# Tuning a nanobody against a Paenibacillus Knr4/Smi1-like protein

The target, a Knr4/Smi1-like domain-containing protein from Paenibacillus: MWRIDHENKYKPLDLNIVGEVETTLGYKLPKSYIELLGIQNGGELQKNVIHCEKKTGTKSVCTGRFYPLEKVAINFQEHINIIEEQLAFSDHNRDIYQSYKMILPISVENHGYVCLDYRNSLTDPSVVYFYDEDLVDYYIASSFDDFLKKLFSLDLM

The starting nanobody, numbered sequentially along its chain: QVQLVESGGGSVQAGGSLRLSCAASGSTSSIRMMGWFRQAPGKEREGVAALFTRSGVTYYANSVKGRFTVSLDNAKNTVYLQMNSLKPEDTALYYCAARDYYEDEDGTVRTKRYWGQGTQVTVSA

Backbone model:
């Protein structure tokens, strides 16, 4: 599933921190997401491409580098700071900003993020792709389990 | 380290135009956003216009939409602010800003902001 961490960059997941991270976030993490991090706590997937839905069709995106679990909450705060800077230019109302506090990034590549979307459930998130340069999210999957089933590889190299 | 140098400020009568320039130098390859802020005496600094360097997406404050245009010359690492139909309310010190953000090797997301020293725009009635 993972591209192998040959340099041992990622510390093994400590299952004891899962509850602490969930408490800090206010959200329940999907079991399949925790299981995936249990194999390797961050990095890139072998099947790292997925389709997301947009108004005029579908778009393929790279899933990028998944954060180690201990970085998820602090990276979320920086993600929120990036969105807040964008909103300074457009007089967006407070409700739009609060909505994005329910969209949790778990990976990143080139300003695009795979995110757990808690807007409809604090315990059973869907998966969206968020691009922070235009503040738009695109539907990927109804659950993290469904997300994992939709992954593919371009076999580019 | 990135240095930002603004130019093009000055005095103009209401209804006039000015074009501000901001040249970025140094380690510019990681910059993702460039833009303009302004600060009038006794007021907080406010965002005016921004441009994302890769996508070309632009943002404008409502007070300047339709009058100001932000653009980028990638070859020169220079962002411009074309200001048309200027009003006395546009009088302020205009600052160029840039932001990059990156993920370091251990998975921490980091941001860095750069500011120019500002260029004065004065619009007389």
């Amino acid at each position: 599933m993972w591209r192998i961490d040959h340099e041992n960059k990622y510390k093994p997941l400590d299952l004891n921190i899962v509850g602490e991270v969930e408490t800090t976030l206010g959200y329940k993490l999907p079991k399949s997401y925790i299981e995936l991090l249990g194999i390797q706590n961050g990095g890139e997937l072998q099947k790292n491409v997925i389709h997301c839905e947009k108004k005029t069709g579908t778009k393929s995106v790279c899933t990028g580098r998944f954060y180690p679990l201990e970085k998820v909450a602090i990276n979320f705060q920086e993600h929120i700071n990036i969105i807040e800077e964008q909103l300074a230019f457009s007089d967006h109302n407070r409700d739009i900003y609060q909505s994005y506090k329910m969209i949790l990034p778990i990976s990143v590549e080139n300003h695009g993020y795979v995110c757990l979307d808690y807007r409809n459930s604090l315990t059973d998130p869907s998966v969206v792709y968020f691009y922070d340069e235009d503040l738009v999210d695109y539907y990927i999957a109804s659950s993290f389990d469904d997300f994992l089933k939709k992954l593919f590889s371009l076999d580019l190299m | 380290q990135v240095q930002l140098v603004e130019s093009g400020g000055g005095s103009v009568q209401a209804g006039g135009s000015l074009r501000l320039s901001c040249a970025a130098s140094g380690s510019t390859s990681s910059i993702r956003m460039m833009g303009w802020f302004r600060q009038a005496p006794g007021k907080e600094r406010e965002g005016v216009a921004a441009l994302f360097t890769r996508s070309g997406v632009t943002y404008y404050a409502n007070s300047v939409k339709g009058r100001f245009t932000v653009s980028l010359d990638n070859a020169k690492n220079t962002v411009y602010l074309q200001m048309n139909s200027l009003k006395p309310e546009d009088t302020a010190l205009y600052y160029c800003a840039a932001r990059d953000y990156y993920e370091d090797e251990d998975g921490t997301v980091r941001t860095k902001r750069y500011w120019g020293q500002g260029t004065q725009v004065t619009v007389s009635a």

None of these binders was made or tested; all structures and binding effects are predictions.

## 1. Position 54

With tyrosine in place of Arg54 in CDR2, the nanobody ranked about level with the starting sequence. The arginine had only grazed target Glu133, whereas the ring packed against target His111. Binder Arg32 gained polar contacts, but binder Tyr101 lost its own packing on His111, so the gains and losses may have cancelled.

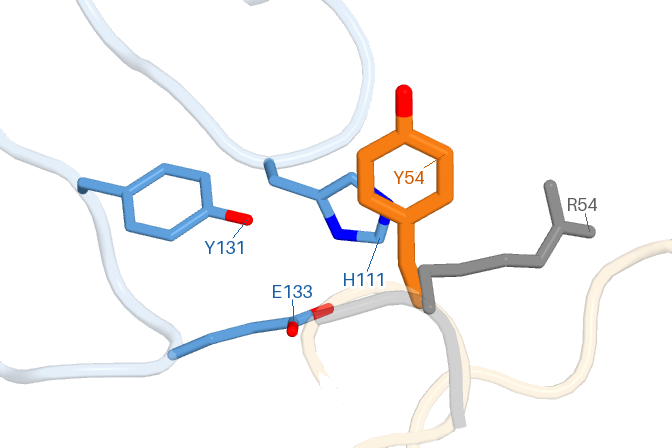
Tyrosine (new side chain, orange) in place of Arg54 (old, gray), with target His111, Tyr131 and Glu133 in blue. Throughout, dashed lines are the polar contacts of just the one model drawn; the text counts only contacts that most of the models share.

## 2. Position 32

Leucine in place of Arg32 in CDR1 ranked lower. The arginine had packed on target His111 and hydrogen-bonded to it. Leucine's side chain cannot form that bond, which may be why no reliable binding pose emerged.

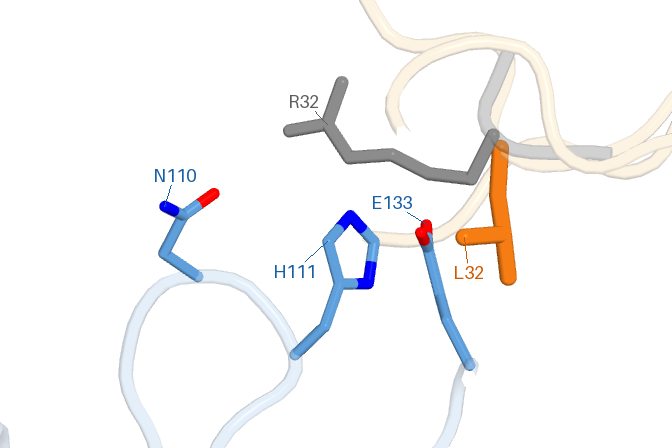
Leucine in place of Arg32, near target Asn110, His111 and Glu133.

## 3. Positions 55 and 108

Isoleucine in place of Ser55 in CDR2, together with asparagine in place of Thr108 in CDR3, lowered the ranking. The original residues had hydrogen-bonded to target Glu133 and Lys71, respectively. Both hydroxyls were now gone and the pose was uncertain, but neither change could be blamed individually.

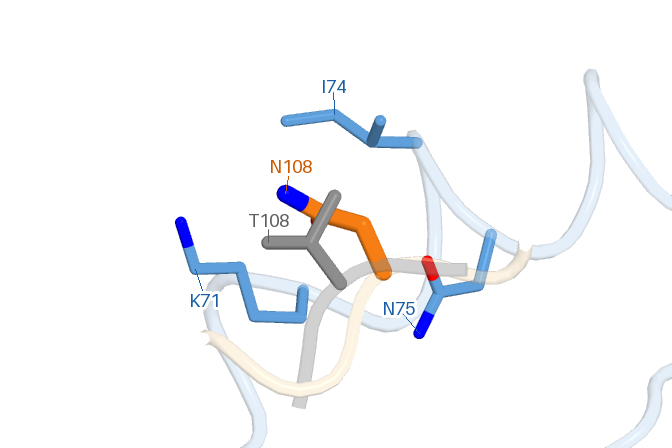
Asparagine in place of Thr108, near target Lys71, Ile74 and Asn75.

## 4. Position 108

On its own, histidine in place of Thr108 ranked lower. The model could not place this variant confidently. Histidine can hydrogen-bond, but its bulkier ring may not reproduce the geometry of threonine's bond to target Lys71.

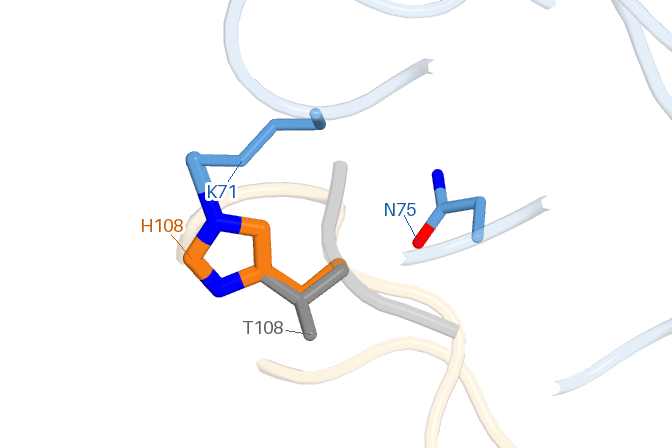
Histidine in place of Thr108, beside target Lys71 and Asn75.

## 5. Position 103

Lysine in place of Glu103 in CDR3 ranked below the parent sequence. The glutamate had formed a salt bridge with target Arg65. Reversing the charge probably turned attraction into repulsion, and no dependable pose was found.

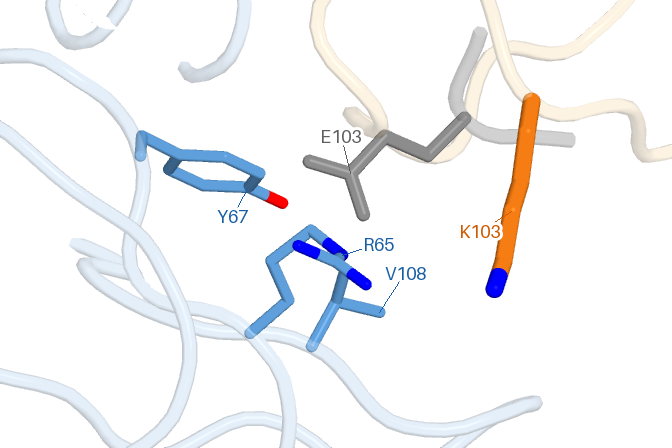
Lysine in place of Glu103, near target Arg65, Tyr67 and Val108.

## 6. Position 103

Tyrosine in place of Glu103 left the ranking essentially unchanged. The ring packed on target Arg65, Tyr67 and Val108, perhaps compensating for the lost salt bridge and for binder Thr108's lost bond to target Lys71. A negative charge was apparently optional here.

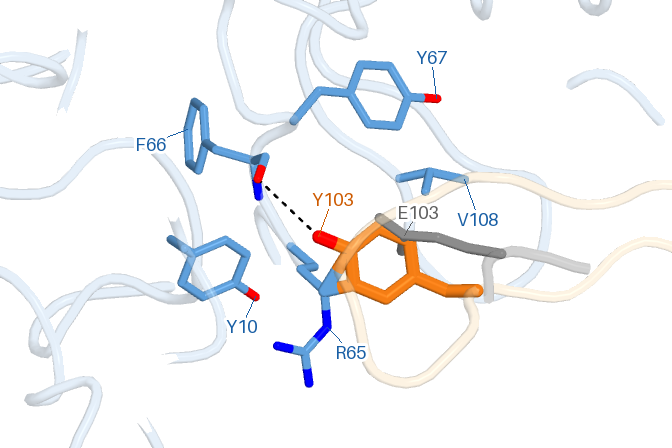
Tyrosine in place of Glu103, with target Arg65, Tyr67 and Val108.

## 7. Position 52

The design ranked lower with leucine in place of Phe52 in CDR2. Phenylalanine had rested against target Gln86 and Glu133. The variant had no convincing pose, suggesting that a smaller hydrophobic group could not replace the broad, flat ring.

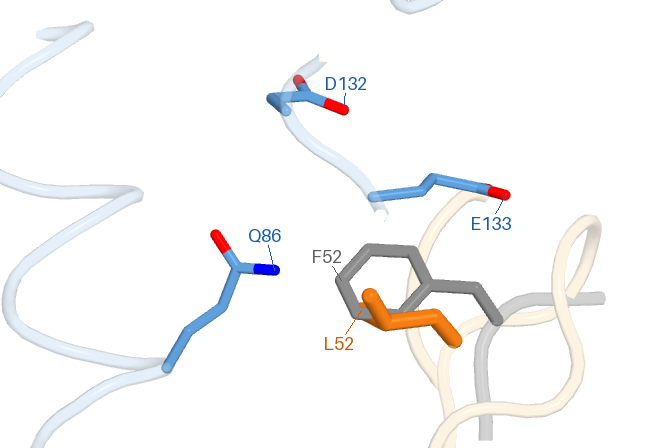
Leucine in place of Phe52, near target Gln86, Asp132 and Glu133.

## 8. Positions 59 and 107

Arginine in place of Tyr59 in CDR2, combined with methionine in place of Gly107 in CDR3, ranked far higher, and the pair became part of the parent sequence.

Arg59 kept the tyrosine's packing on target Phe89 but lost its contacts with target Glu133, which now formed a salt bridge with binder Arg32. Met107 preserved glycine's backbone hydrogen bond to target Asn75 and added packing on target Arg65, Tyr67 and Pro68. Meanwhile, binder Glu103 and Val109 stopped packing on Arg65 and Tyr67, respectively. Covering that patch with a flexible, nonpolar side chain plausibly helped, although this trial could not separate the two changes.

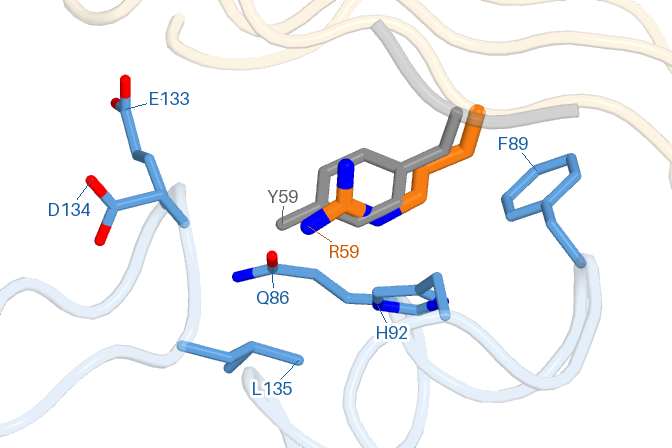
Arginine in place of Tyr59, with target Gln86, Phe89, Glu133 and Asp134.

## 9. Position 103

Aspartate in place of Glu103 ranked much the same as the new parent sequence. Glutamate had been packing on target Val108, which the shorter aspartate scarcely reached. Elsewhere, binder Asp106 gained a salt bridge with target Lys71 and binder Val109 packed on target Tyr67, possibly offsetting the loss.

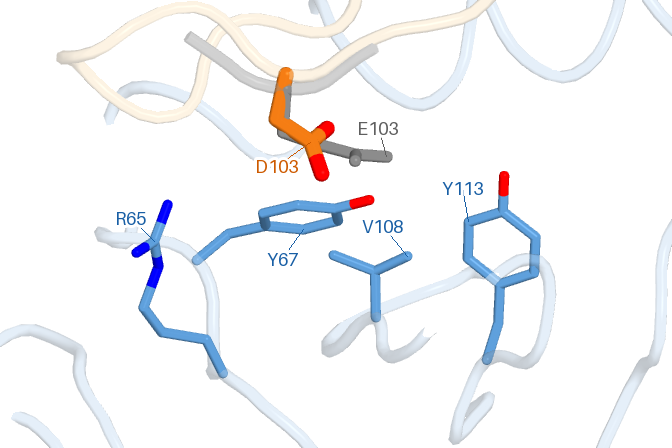
Aspartate in place of Glu103, near target Arg65, Tyr67 and Val108.

## 10. Position 109

Proline in place of Val109 in CDR3 sent the ranking far lower. Valine had packed on target Asn75 and Glu78, with a backbone hydrogen bond to Asn75. Proline lacks an amide hydrogen and restricts the backbone, either of which could explain the absence of a reliable pose.

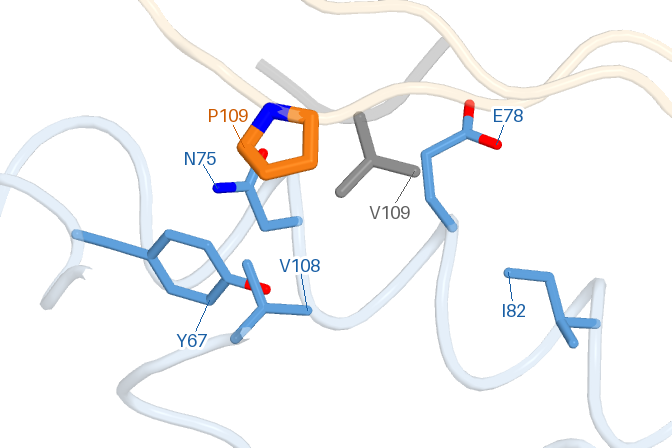
Proline in place of Val109, near target Asn75, Glu78 and Ile82.

## 11. Position 107

With arginine in place of Met107, the design ranked far lower. Its pose was uncertain. Methionine had lain across target Arg65, Tyr67 and Pro68, and a positive charge probably suited neither those rings nor the neighbouring arginine.

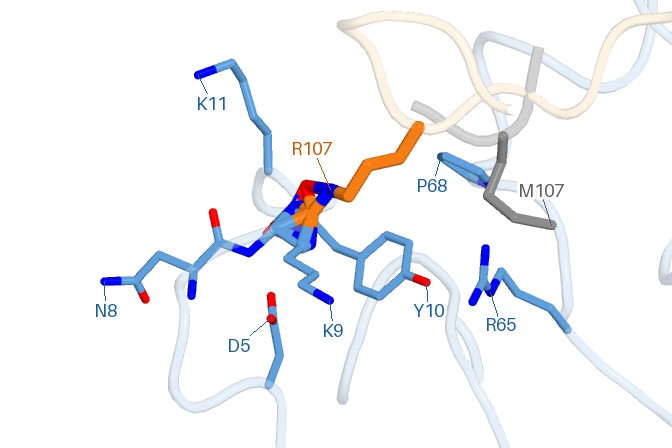
Arginine in place of Met107, near target Tyr10, Arg65 and Pro68.

## 12. Positions 107 and 109

Glycine in place of Met107 and leucine in place of Val109 together ranked far below the parent sequence. Gly107 only brushed target Arg65, while Leu109 made faint contact with target Asn75, Glu78 and Tyr113. Both backbone bonds to Asn75 disappeared, as did binder Thr111's bond to Glu78, suggesting that this stretch of CDR3 had loosened.

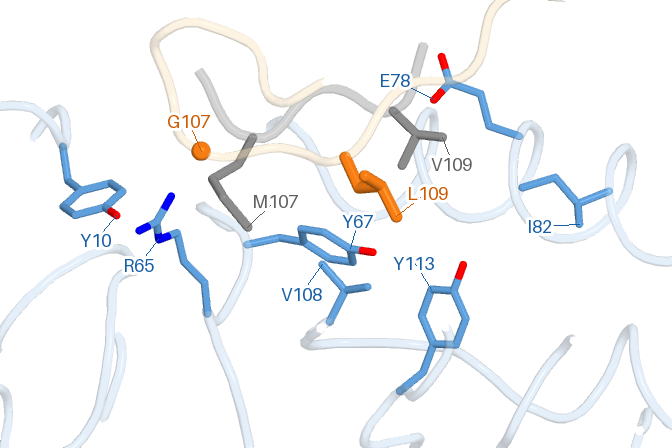
Glycine in place of Met107 and leucine in place of Val109, near target Arg65, Tyr67, Glu78 and Tyr113.

## 13. Positions 107 and 109

Pairing glycine in place of Met107 with proline in place of Val109 ranked far lower too. No trustworthy pose emerged. The pair removed the side chain covering target Arg65, Tyr67 and Pro68, and glycine's flexibility evidently did not rescue the proline.

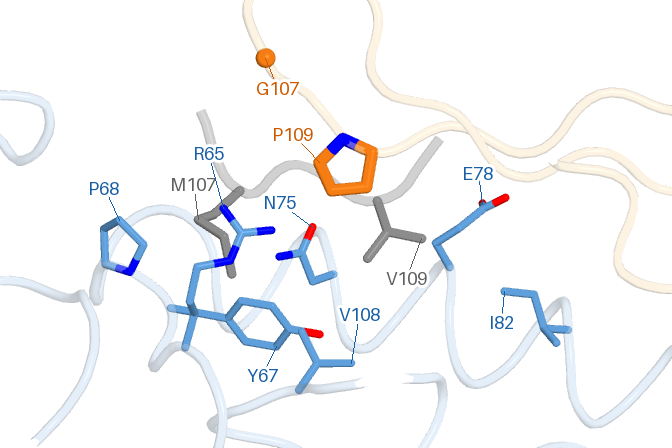
Glycine in place of Met107 and proline in place of Val109, laid onto the earlier design's pose near target Arg65, Tyr67, Pro68 and Asn75.

## 14. Position 113

Threonine in place of Arg113 in CDR3 ranked lower. The arginine had formed a salt bridge with target Glu85, whereas short, neutral threonine made no consistent contact. New packing of binder Arg54 on target Glu133 apparently could not make up for it.

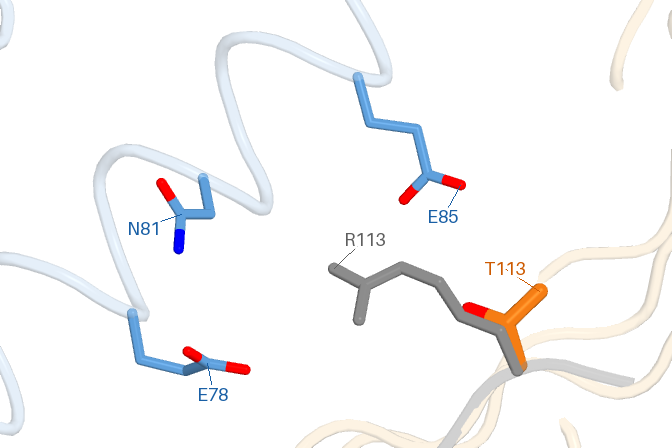
Threonine in place of Arg113, near target Glu78, Asn81 and Glu85.

## 15. Position 109

Leucine in place of Val109, this time alone, ranked higher and was carried forward. It kept valine's contacts with target Asn75 and Glu78 and reached further along the helix to His79 and Ile82. Binder Glu103 also gained packing and a hydrogen bond with target Tyr67.

This trial and trial 12 differed only at position 107, so the large drop there pointed to the loss of methionine. Leucine seemed to help only with Met107 holding the loop against the target.

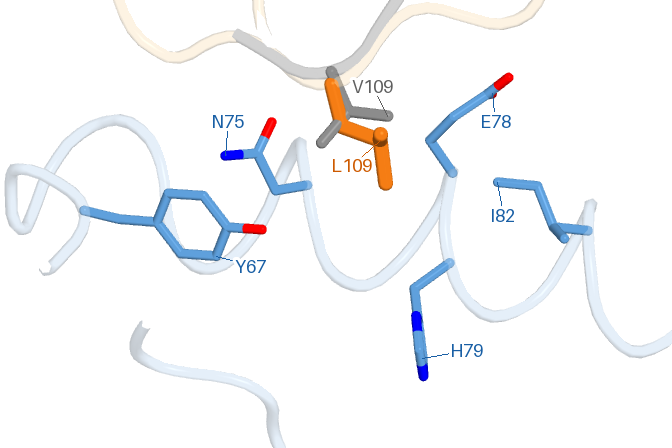
Leucine in place of Val109, with target Asn75, Glu78, His79 and Ile82.

## 16. Position 101

Glutamine in place of Tyr101 in CDR3 raised the ranking and joined the parent sequence. It retained the packing on target Ile82 and added hydrogen bonds to target Tyr113 and Asp132. An amide, able to both donate and accept such bonds, probably suited this partly polar site better. Binder Arg54 also gained contacts with target His111 and Glu133, although binder Arg32 lost its bond to His111.

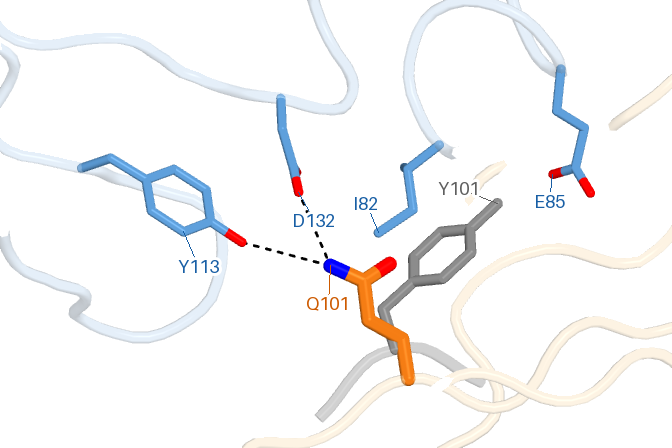
Glutamine in place of Tyr101, with target Ile82, Tyr113 and Asp132.

## 17. Positions 54 and 108

Tyrosine in place of Arg54, along with serine in place of Thr108, ranked neither higher nor lower, and the parent sequence stayed. Tyr54 reproduced arginine's contacts with target Asn110 and His111 and its backbone bond to Glu133, losing the packing on Glu133. Serine's hydroxyl maintained the bond to target Lys71. Binder Lys65 lost a bond to target His92 at no apparent cost.

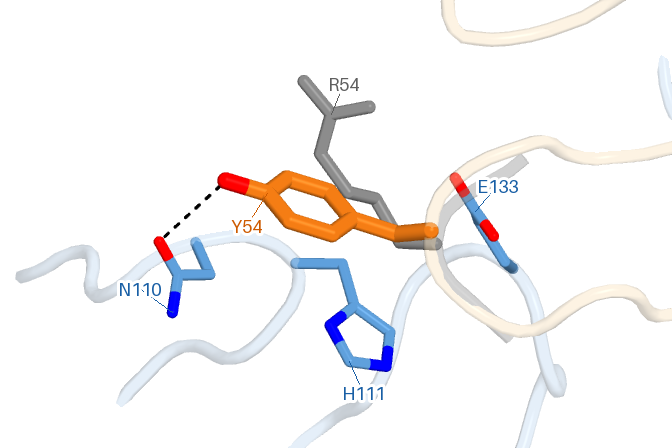
Tyrosine in place of Arg54, beside target Asn110, His111 and Glu133.

## What the predictions favor

The best design came from trial 16 and carried Arg59, Gln101, Met107 and Leu109. It ranked far higher than the start, with a confidently predicted interface.

Its sequence: QVQLVESGGGSVQAGGSLRLSCAASGSTSSIRMMGWFRQAPGKEREGVAALFTRSGVTRYANSVKGRFTVSLDNAKNTVYLQMNSLKPEDTALYYCAARDQYEDEDMTLRTKRYWGQGTQVTVSA

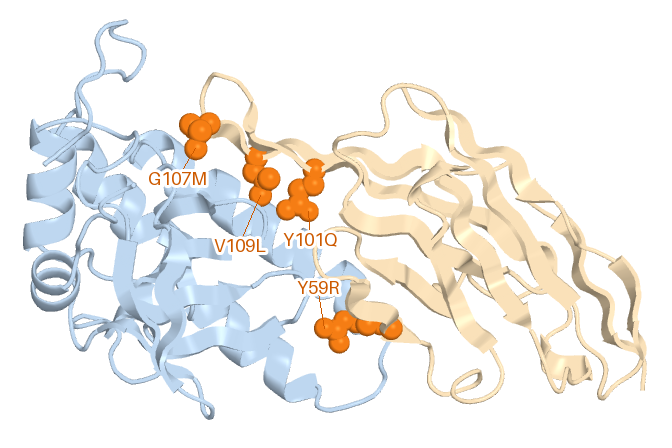
The whole final complex, with the target in pale blue, the binder in pale orange and side chains that differ from the start as orange spheres.

In CDR3, the predictions favor nonpolar side chains of the right reach: Met107 over target Arg65, Tyr67 and Pro68, and Leu109 along the helix from target Asn75 to Ile82. Both positions also bond to Asn75 through their backbones. Around them, the preferred binder residues are polar: a small hydroxyl at 108 for target Lys71, Gln101 for target Tyr113 and Asp132, and Arg113 for target Glu85.

In CDR1 and CDR2, the predictions favor Arg32 against target His111, Asp132 and Glu133, and an aromatic ring at 52. Arg59, introduced only alongside Met107, ended up packing on target Phe89 and bonding to Gln86 and the backbone of Glu133 and Asp134. Binder Phe37, Ala50, Arg99 and Thr111 also supported the interface but were never varied.

Binder position 54 tolerated tyrosine, and 103 accepted tyrosine or aspartate. The predictions argue against a positive charge at 103 or 107, glycine at 107, histidine at 108, proline at 109, leucine at 52, and giving up the arginines at 32 and 113.